Student: The target is a GNAT family acetyltransferase from Bifidobacterium tsurumiense.

Target sequence: MKLLHTERLTLRPWREDDAPTLFALGSEPSIGLNAGWSPIRDIENARDVIESVLSNDFTYAMTLRESDELVGCIALKPVAESVLSLVHKGQIAGLETDELDNLDQTREIGYWLGVPYQGRGLMQEAAEAILRYAFEGLSAPGVWALHEASNRKSERVMEKLGMDGVGMLSHVHMSLLPGEVFWDEHVHFIGRSRWMKNNRIS

Starting minibinder sequence: SEEREEARKRLKEQMKEANEALEDGDRKKARRIVKKAAKELLEEGFEGLAEVVELFTKWQPIPPIVLTPENLGKDDDDLF

Here is the predicted structure of the unmutated complex.
């Protein structure tokens, strides 16, 4: 897995010794509940999550370059089946023919940022690096991002990345949250051609 | 316990296999692996590890799977 660097961040593989900090950041209810999963319960749970969920070739730990402090998570995942289903049902607009022909090669951004580190532009900075890697390193035909419909922080990040709202998943059942929780998710997308046009002067 | 440690190691290998299937575009294979892993862990009494499988389904590009005794064995498409 390739390390990625930004002005303030290193995006690196998750390590077992990240578990105490994953617990400290991920036990905050707003982190998991906004992402659709239960808070991290303890350090043993954090280790299990690192080993079985976060230890793969497309999931990065976000760390500060100067301190090596763990601040969050960002991933460049294979596209979700639910998104492919929307496209096949004709419920997504604005994709070009080559994007439609290569849907299986598209990627999906997933992320969360620890509460103490929010409001500093770090997620935007990490997401820009991930998009560059997707388009320049992997030659992905497009990148998706989803967020709960009322999540203004995530929507603002998508806007700054140039990722257009292209659809919505309605009444998603959030099985890991207490009770019967349903929410709507906005679906955003940016194609390779548009990304290259926006960034060819960089 | 030694039994939990063995289940955890098995889970690690199963999730690696599921991620490989996802990278190959074989989402049906990934879903089968994930459902099998959760079923085994619940039958063995390792509910905490089964919760990790549910988190996997939320973080990875697999449709949500409700992994409770009431929903075990139901088709994921029938849960919406």
């Amino acid at each position: 897995m390739k390390l990625l660097h930004t002005e303030r961040l290193t995006l690196r593989p998750w390590r077992e010794d990240d578990a105490p900090t994953l617990f400290a950041l991920g036990s905050e209810p707003s982190i998991g509940l906004n992402a659709g999963w239960s808070p991290i319960r303890d350090i043993e749970n954090a280790r299990d999550v690192i080993e079985s969920v976060l230890s793969n070739d497309f999931t990065y730990a976000m760390t500060l370059r100067e301190s090596d402090e763990l601040v969050g998570c960002i991933a460049l995942k294979p596209v979700a089946e639910s998104v492919l289903s929307l496209v096949h049902k004709g419920q997504i607009a604005g994709l070009e023919t080559d994007e439609l022909d290569n849907l299986d090669q598209t990627r999906e951004i997933g992320y969360w940022l620890g509460v103490p580190y929010q409001g500093r532009g770090l997620m935007q900075e990490a997401a820009e690096a991930i998009l560059r890697y997707a388009f320049e390193g992997l030659s992905a035909p497009g990148v998706w991002a989803l967020h709960e419909a009322s999540n203004r922080k995530s929507e603002r990040v998508m806007e700054k990345l140039g990722m257009d709202g292209v659809g919505m998943l309605s009444h998603v059942h959030m099985s890991l949250l207490p009770g019967e929780v349903f929410w709507d998710e906005h679906v955003h997308f940016i194609g390779r051609s548009r990304w290259m046009k926006n960034n060819r002067i960089s | 316990s030694e039994e939990r440690e063995e289940a955890r190691k098995r889970l690690k290998e199963q999730m690696k296999e599921a991620n490989e299937a996802l990278e190959d575009g074989d989402r049906k294979k990934a879903r089968r692996i994930v459902k099998k892993a959760a079923k085994e862990l619940l039958e063995e009494g390792f509910e905490g590890l089964a919760e990790v499988v549910e988190l996997f389904t939320k973080w990875q590009p697999i449709p949500p799977i409700v992994l409770t005794p009431e929903n075990l064995g139901k088709d994921d498409d029938d849960l919406f």

Tutor: All the structures and outcomes we discuss are computed predictions, not experimental measurements.

Student: The first candidate is E54R. In helix 3 of the binder, Glu54 rests against the target's Leu176. Is the variant predicted to be the better binder?

Tutor: Yes, predicted better, so it becomes the working design. Arg54 still lies against Leu176, but the binder shifts, losing contacts with target Phe58 and Val79 and a salt bridge to Glu81. The contacts don't explain the gain, though a positive side chain may suit this rather acidic site.

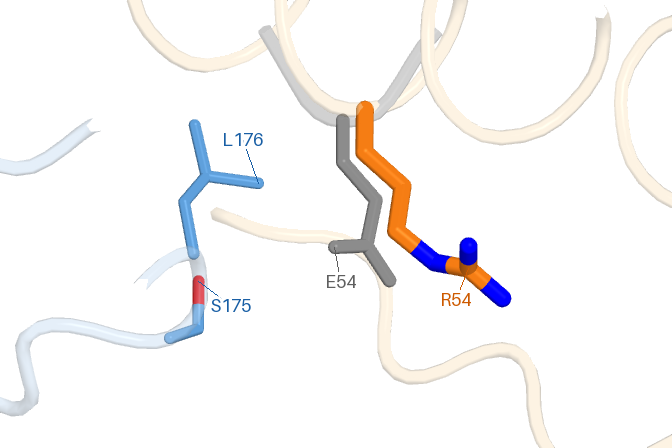
E54R, with the old side chain in gray, the new one in orange, and target Ser175 and Leu176 in blue. Each close-up shows one of several predicted models, with close polar atoms joined by dashes; the discussion ignores those that don't recur across predictions.

Student: Next come N19F, E23Q, K58H and Q60M. Binder Asn19 grazes target Phe58, and Glu23 sits near the like-charged target Asp57. Binder Lys58 touches target Gly36 and Leu176, while Gln60 hydrogen-bonds to the target's Val53 backbone. Would these edits strengthen the modelled grip?

Tutor: Yes, predicted binding strengthens, and all four carry forward. Phe19 lies along target Asn56, Asp57 and Phe58, and Gln23 also meets Phe58. His58 adds target Trp37 and a hydrogen bond to the Ala35 backbone, while Met60 makes only glancing contacts. Better packing and less repulsion may outweigh the lost Gln60 bond, but no single edit can take the credit.

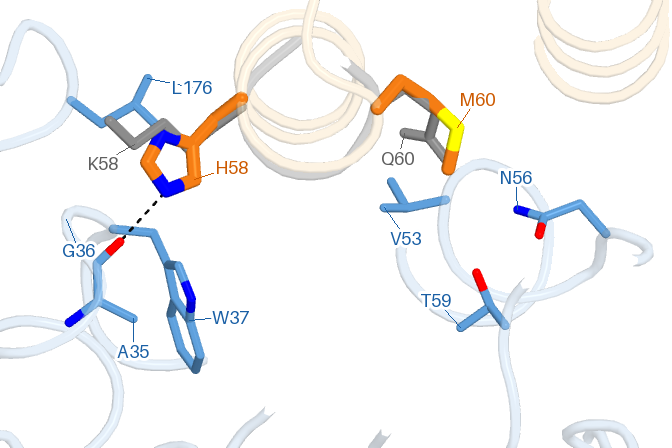
K58H and Q60M with target Ala35, Gly36, Trp37, Val53, Asn56 and Leu176.

Student: Met15, in the binder's helix 1, leans on target Ser52. Is M15F predicted to be favourable or unfavourable for binding?

Tutor: Strongly unfavourable in the prediction. Phe15 still meets Ser52, but binder Leu11 loses its contact there. A rigid ring probably fits this spot less well than flexible methionine.

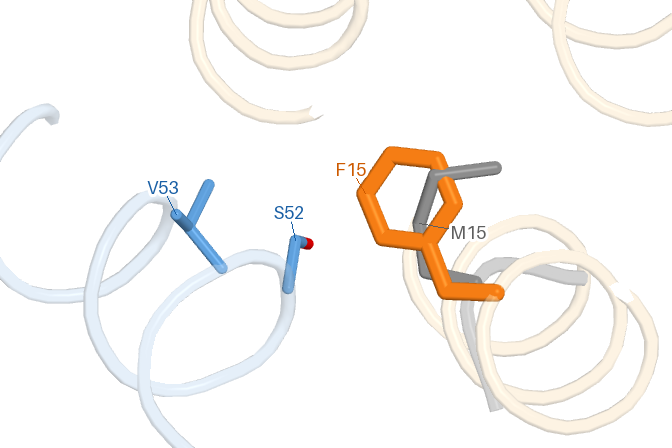
M15F beside target Ser52 and Val53.

Student: Consider R8F, F19Y, R27K and H58Y. Binder Arg8 forms a salt bridge with target Glu51, and Phe19 covers the target's Phe58 loop. Binder Arg27 and His58 hydrogen-bond to the target backbone at Val79 and Ala35, respectively. Is this set neutral for predicted binding?

Tutor: No, it's predicted to be very detrimental. Tyr19 bonds to target Asp57, Lys27 pairs with target Glu81, and Tyr58 keeps the Ala35 bond. However, Phe8 offers packing in place of a salt bridge, the Val79 bond goes, and binder Leu11 and Met15 both leave target Ser52. Helix 1 may be unseated, though the responsible edit is unclear.

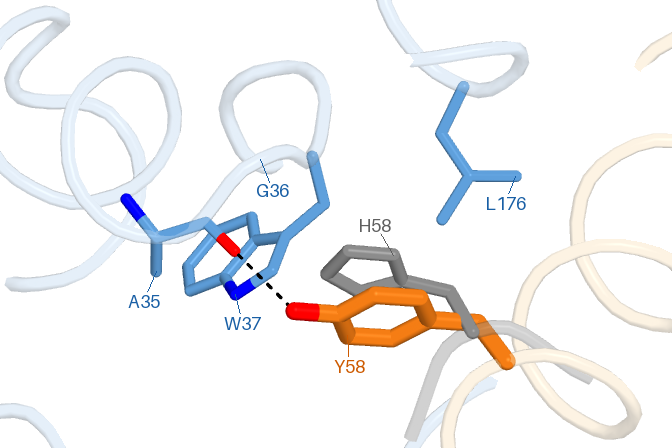
H58Y with target Ala35, Gly36, Trp37 and Leu176.

Student: Binder Leu22, in helix 1, only brushes target Pro78. Is the L22F variant predicted to be a poorer binder than the working design?

Tutor: Yes, poorer as modelled. Phe22 makes fuller contact with Pro78, while binder His58 loses target Trp37. The contacts give no clear cause, but the extra bulk may disturb the fit.

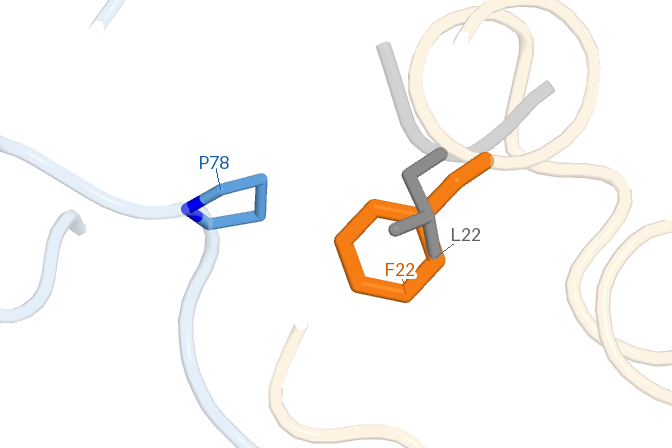
L22F next to target Pro78.

Student: Now take R4K, Q23Y, F56R and P64R. Binder Arg4 forms salt bridges with target Glu44 and Asp48. Binder Gln23 and Phe56 touch target Phe58 and Val53, respectively, and Pro64 skims target Ser175. Is this variant expected to hold on more tightly?

Tutor: Seemingly not; it is predicted to be far worse. It has no reliable placement on the target, so new contacts can't be read. Putting a charge against hydrophobic Val53 is one plausible cause among several.

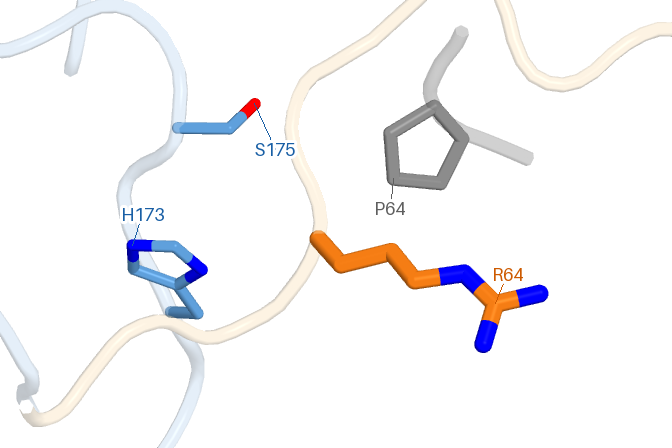
P64R near target His173 and Ser175, with the variant laid onto the earlier design's pose.

Student: What about R4Q, R8I, L11N and H58Q? The binder's two arginines pair with target Glu44, Asp48 and Glu51, Leu11 touches target Ser52, and His58 bonds to target Ala35. Is this predicted to be the better binder?

Tutor: No, predicted much worse, and its position on the target is again uncertain. Removing both positive charges opposite an acidic helix probably hurts, but that can't be separated from the other edits.

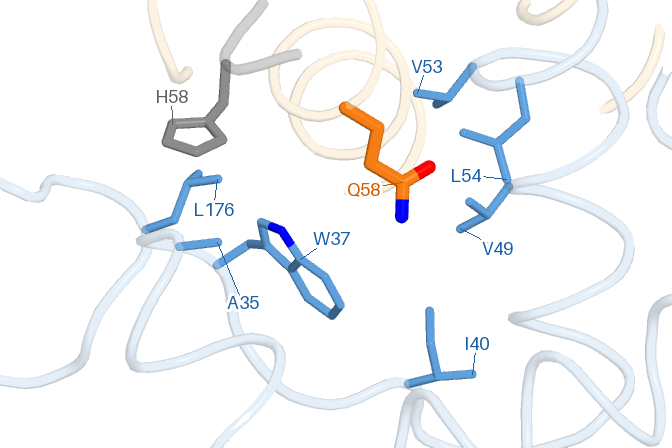
H58Q overlaid on the earlier design's pose, with target residues including Ala35, Trp37 and Leu176.

Student: Back to binder Met15 and its contact with target Ser52. Would M15H strengthen the predicted grip?

Tutor: No, it greatly weakens the modelled grip. His15 keeps the contact and even hydrogen-bonds to the Ser52 backbone, but binder Phe19 loses target Asn56 and Asp57. Both rings tried here fare badly, suggesting that shape matters more than an added bond.

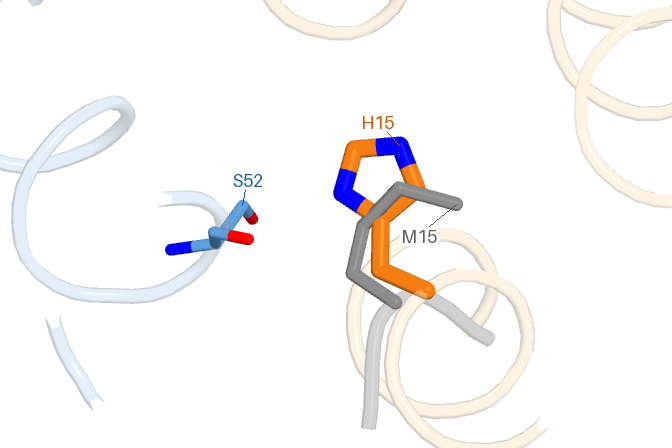
M15H beside target Ser52.

Student: Binder Pro61, in the loop after helix 3, sits against target Ala80. Is P61G favourable or unfavourable for computed binding?

Tutor: Favourable by prediction, and it joins the working design. Gly61 makes a backbone-to-backbone hydrogen bond with target Glu81. Elsewhere, binder Leu22 settles onto target Pro78 and binder Arg8 pairs with target Asp48. Unlike proline, glycine has an amide hydrogen and great flexibility, either of which could enable the new bond.

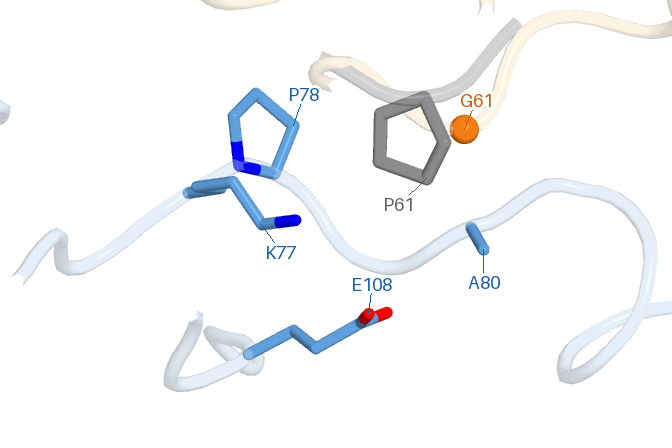
P61G with target Lys77, Pro78, Ala80 and Glu108.

Student: Binder Gly48, in helix 3, hardly reaches target Arg41. Is G48Q a neutral change for predicted binding?

Tutor: Yes, it is modelled as neutral, so Gly48 stays. Gln48 does lie against Arg41, but touching a flexible side chain apparently adds little.

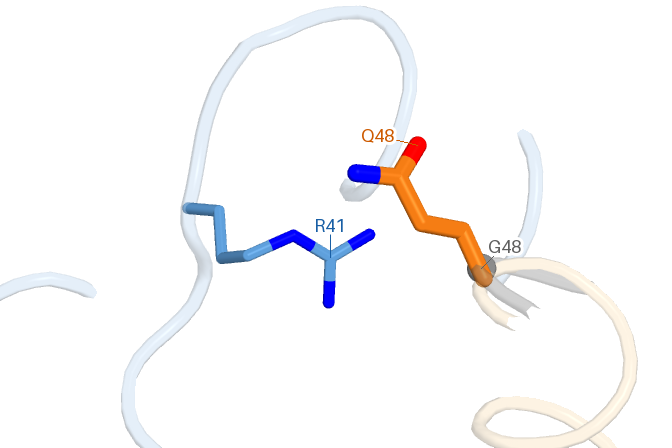
G48Q next to target Arg41.

Student: Ile65, in the binder's loop, has no consistent contact with the target. Is the I65L variant expected to be a poorer binder?

Tutor: No, it is predicted to be equivalent, and it isn't kept. Leu65 finds no lasting partner either, which probably explains the result.

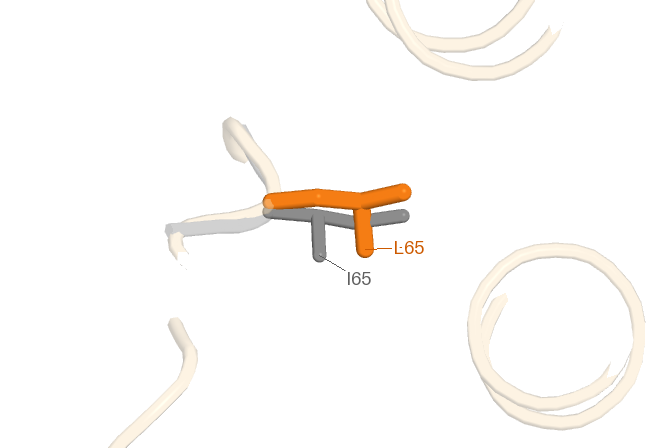
I65L, with no target residue near enough to draw.

Student: Binder Val52, in helix 3, nestles against target Asp48 and Val49. Does the V52T variant hold on more tightly in the prediction?

Tutor: Seemingly not; its modelled grip stays similar, and Val52 remains. Thr52 touches those residues only lightly, and binder Arg8 loses its Asp48 salt bridge. Threonine's valine-like shape may make it tolerable.

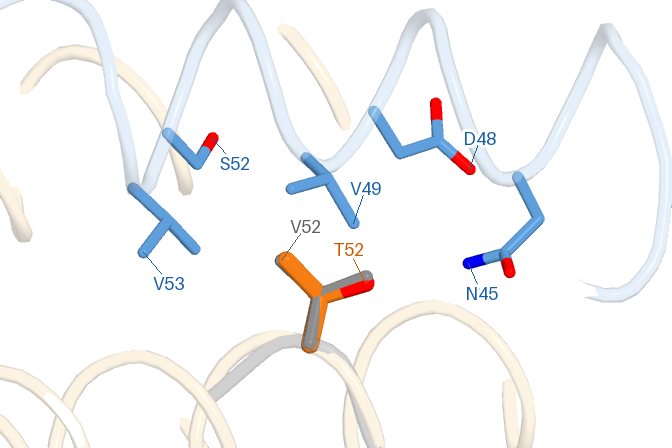
V52T among target Asn45, Asp48, Val49, Ser52 and Val53.

Student: Q23E, R54E, H58K and G61P restore starting residues. Binder Gln23 now just grazes target Phe58, while Arg54, His58 and Gly61 bond to the target backbone at Ser175, Ala35 and Glu81, respectively. Is this candidate predicted to bind better?

Tutor: No, predicted worse. Glu54, Lys58 and Pro61 still touch the target but make none of those hydrogen bonds, and Glu23 again sits near target Asp57. Lost bonds and renewed repulsion are likely contributors, in unknown shares.

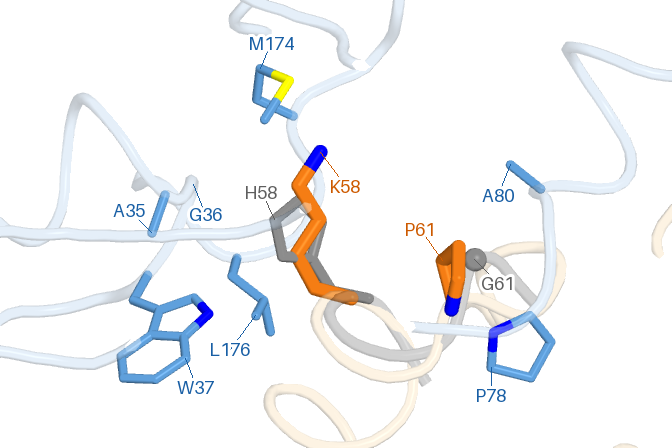
H58K and G61P with target residues including Ala35, Gly36, Pro78, Ala80 and Leu176.

Student: Leu79, near the binder's C-terminus, has no stable partner on the target. Would L79A strengthen the computed grip?

Tutor: No, predicted binding stays roughly where it was, and the edit is left out. Ala79 has no stable partner either, so this position probably contributes little.

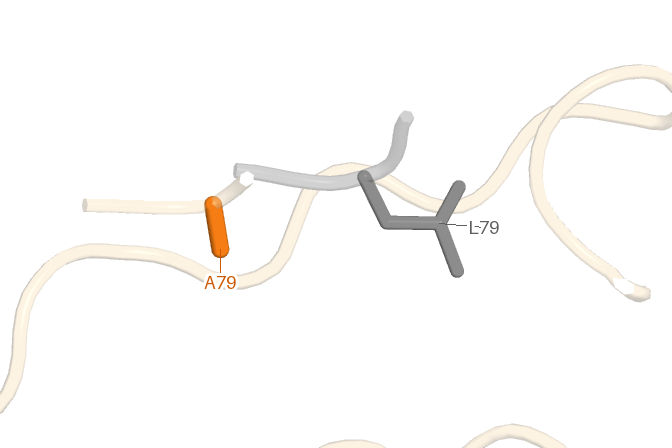
L79A, with the old binder laid onto the new pose and no target residue close enough to draw.

Student: Next are R4K, R31K, F56M and M60A. Binder Arg4 pairs with target Glu44 and Asp48, and Arg31, in helix 2, with target Glu81. Binder Phe56 rests on target Val53, which Met60 only brushes. Is the predicted effect favourable or unfavourable?

Tutor: Neither; it looks neutral, so the working design stands. Lys31 keeps its salt bridge, but Lys4, Met56 and Ala60 make only faint contacts. New packing by binder Arg8 on target Glu44 and Asp48, and by binder Phe19 on target Val53, may compensate.

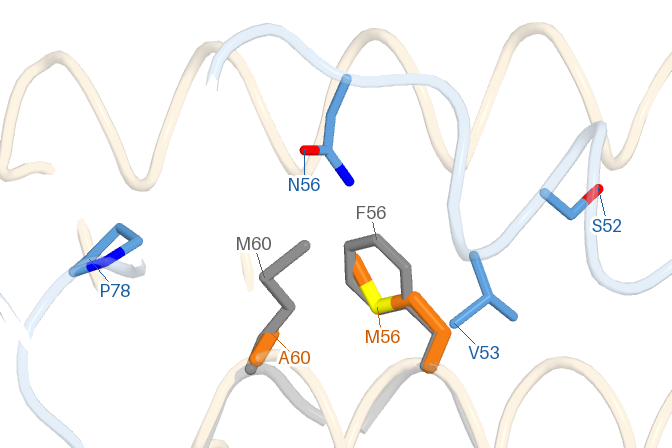
F56M and M60A with target Ser52, Val53, Asn56 and Pro78.

Student: Consider R54Y, H58Y, W59L and I62Q. Binder Arg54 and His58 bond to target Ser175 and Ala35. Binder Trp59 sits among target Trp37, Val53, Cys73, Ala75, Lys77 and Gly110, and Ile62 skims target Glu81. Is this set neutral for predicted binding?

Tutor: Yes, predicted neutral, and it isn't adopted. Tyr58 keeps the Ala35 bond, while Tyr54 and Gln62 make little contact. Leu59 retains a backbone hydrogen bond to Lys77 but loses the tryptophan's extensive packing. Despite some gains elsewhere, the contacts don't explain why that costs so little.

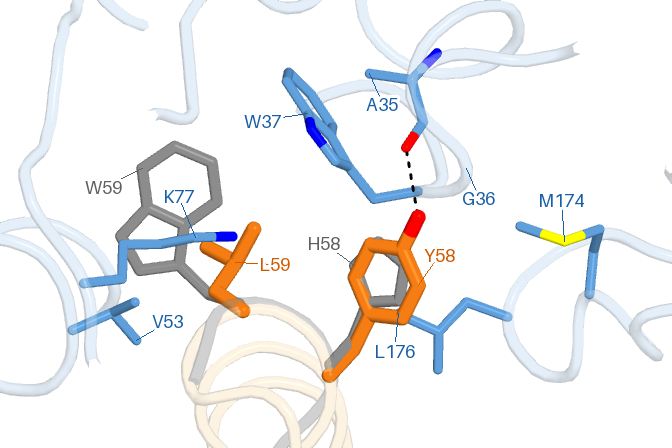
W59L and H58Y with target residues including Ala35, Trp37, Val53, Lys77 and Leu176.

Student: Now R4M, L11K, L22H and E51R. Binder Arg4 pairs with target Glu44 and Asp48, Leu11 touches target Ser52, and Leu22 touches target Pro78. The binder's Glu51 forms a salt bridge with target Arg41. Is this variant predicted to be a poorer binder?

Tutor: Yes, far poorer as modelled. Lys11 bonds to Ser52 and pairs with the target's own Glu51, and His22 stays on Pro78. But Met4 loses the salt bridges, and Arg51 now faces the positive Arg41. That charge mismatch is a likely contributor, though it isn't tested alone.

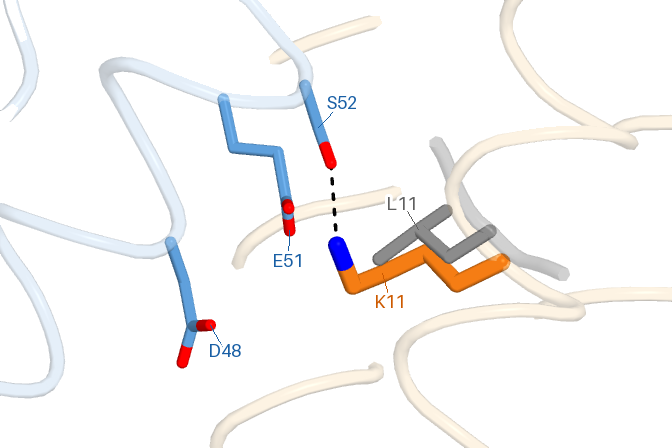
L11K with target Asp48, Glu51 and Ser52.

Student: Which design comes out best overall?

Tutor: The one carrying N19F, E23Q, E54R, K58H, Q60M and P61G. It is predicted to bind far better than the start, with a confidently modelled interface.

Final sequence: SEEREEARKRLKEQMKEAFEALQDGDRKKARRIVKKAAKELLEEGFEGLAEVVRLFTHWMGIPPIVLTPENLGKDDDDLF

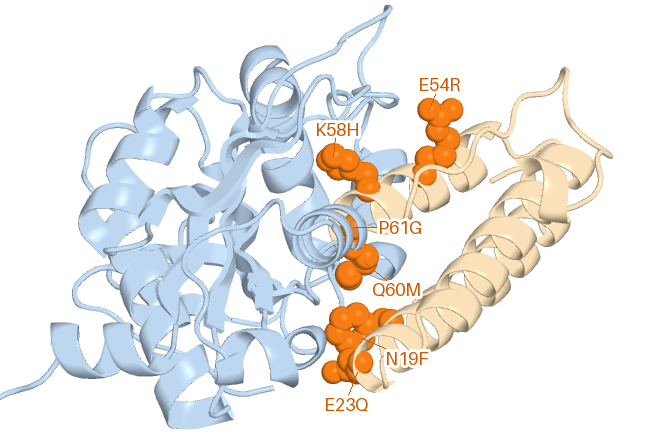
The whole final complex, with the target in pale blue, the binder in pale orange, and side chains that differ from the start as orange spheres.

Student: So what does this target want from a binder?

Tutor: The predictions favour a hydrophobic centre, with binder Val52, Leu55, Phe56 and Trp59 covering the patch around target Trp37, Val49 and Val53. There is some latitude, since Thr52, Met56 and Leu59 each appear in neutral candidates. On helix 1, they favour aliphatic Leu11 and flexible Met15 against target Ser52, aromatic Phe19 on target Phe58, and Leu22 on target Pro78.

Around that centre, they favour matched charges: binder Arg4 and Arg8 toward target Glu44 and Asp48, a positive residue at binder position 31 toward target Glu81, binder Glu51 toward target Arg41, and uncharged Gln23 near target Asp57. They also favour hydrogen bonds to the target's loop backbones, made by binder Arg27, Arg54, His58 and Gly61. Of the retained edits, only E54R and P61G show their benefit alone.

The predictions argue against rings at binder position 15 and phenylalanine at 22. More tentatively, because those edits come in groups, they argue against removing the positive charges at 4 and 8 or placing arginine at 51 or 56.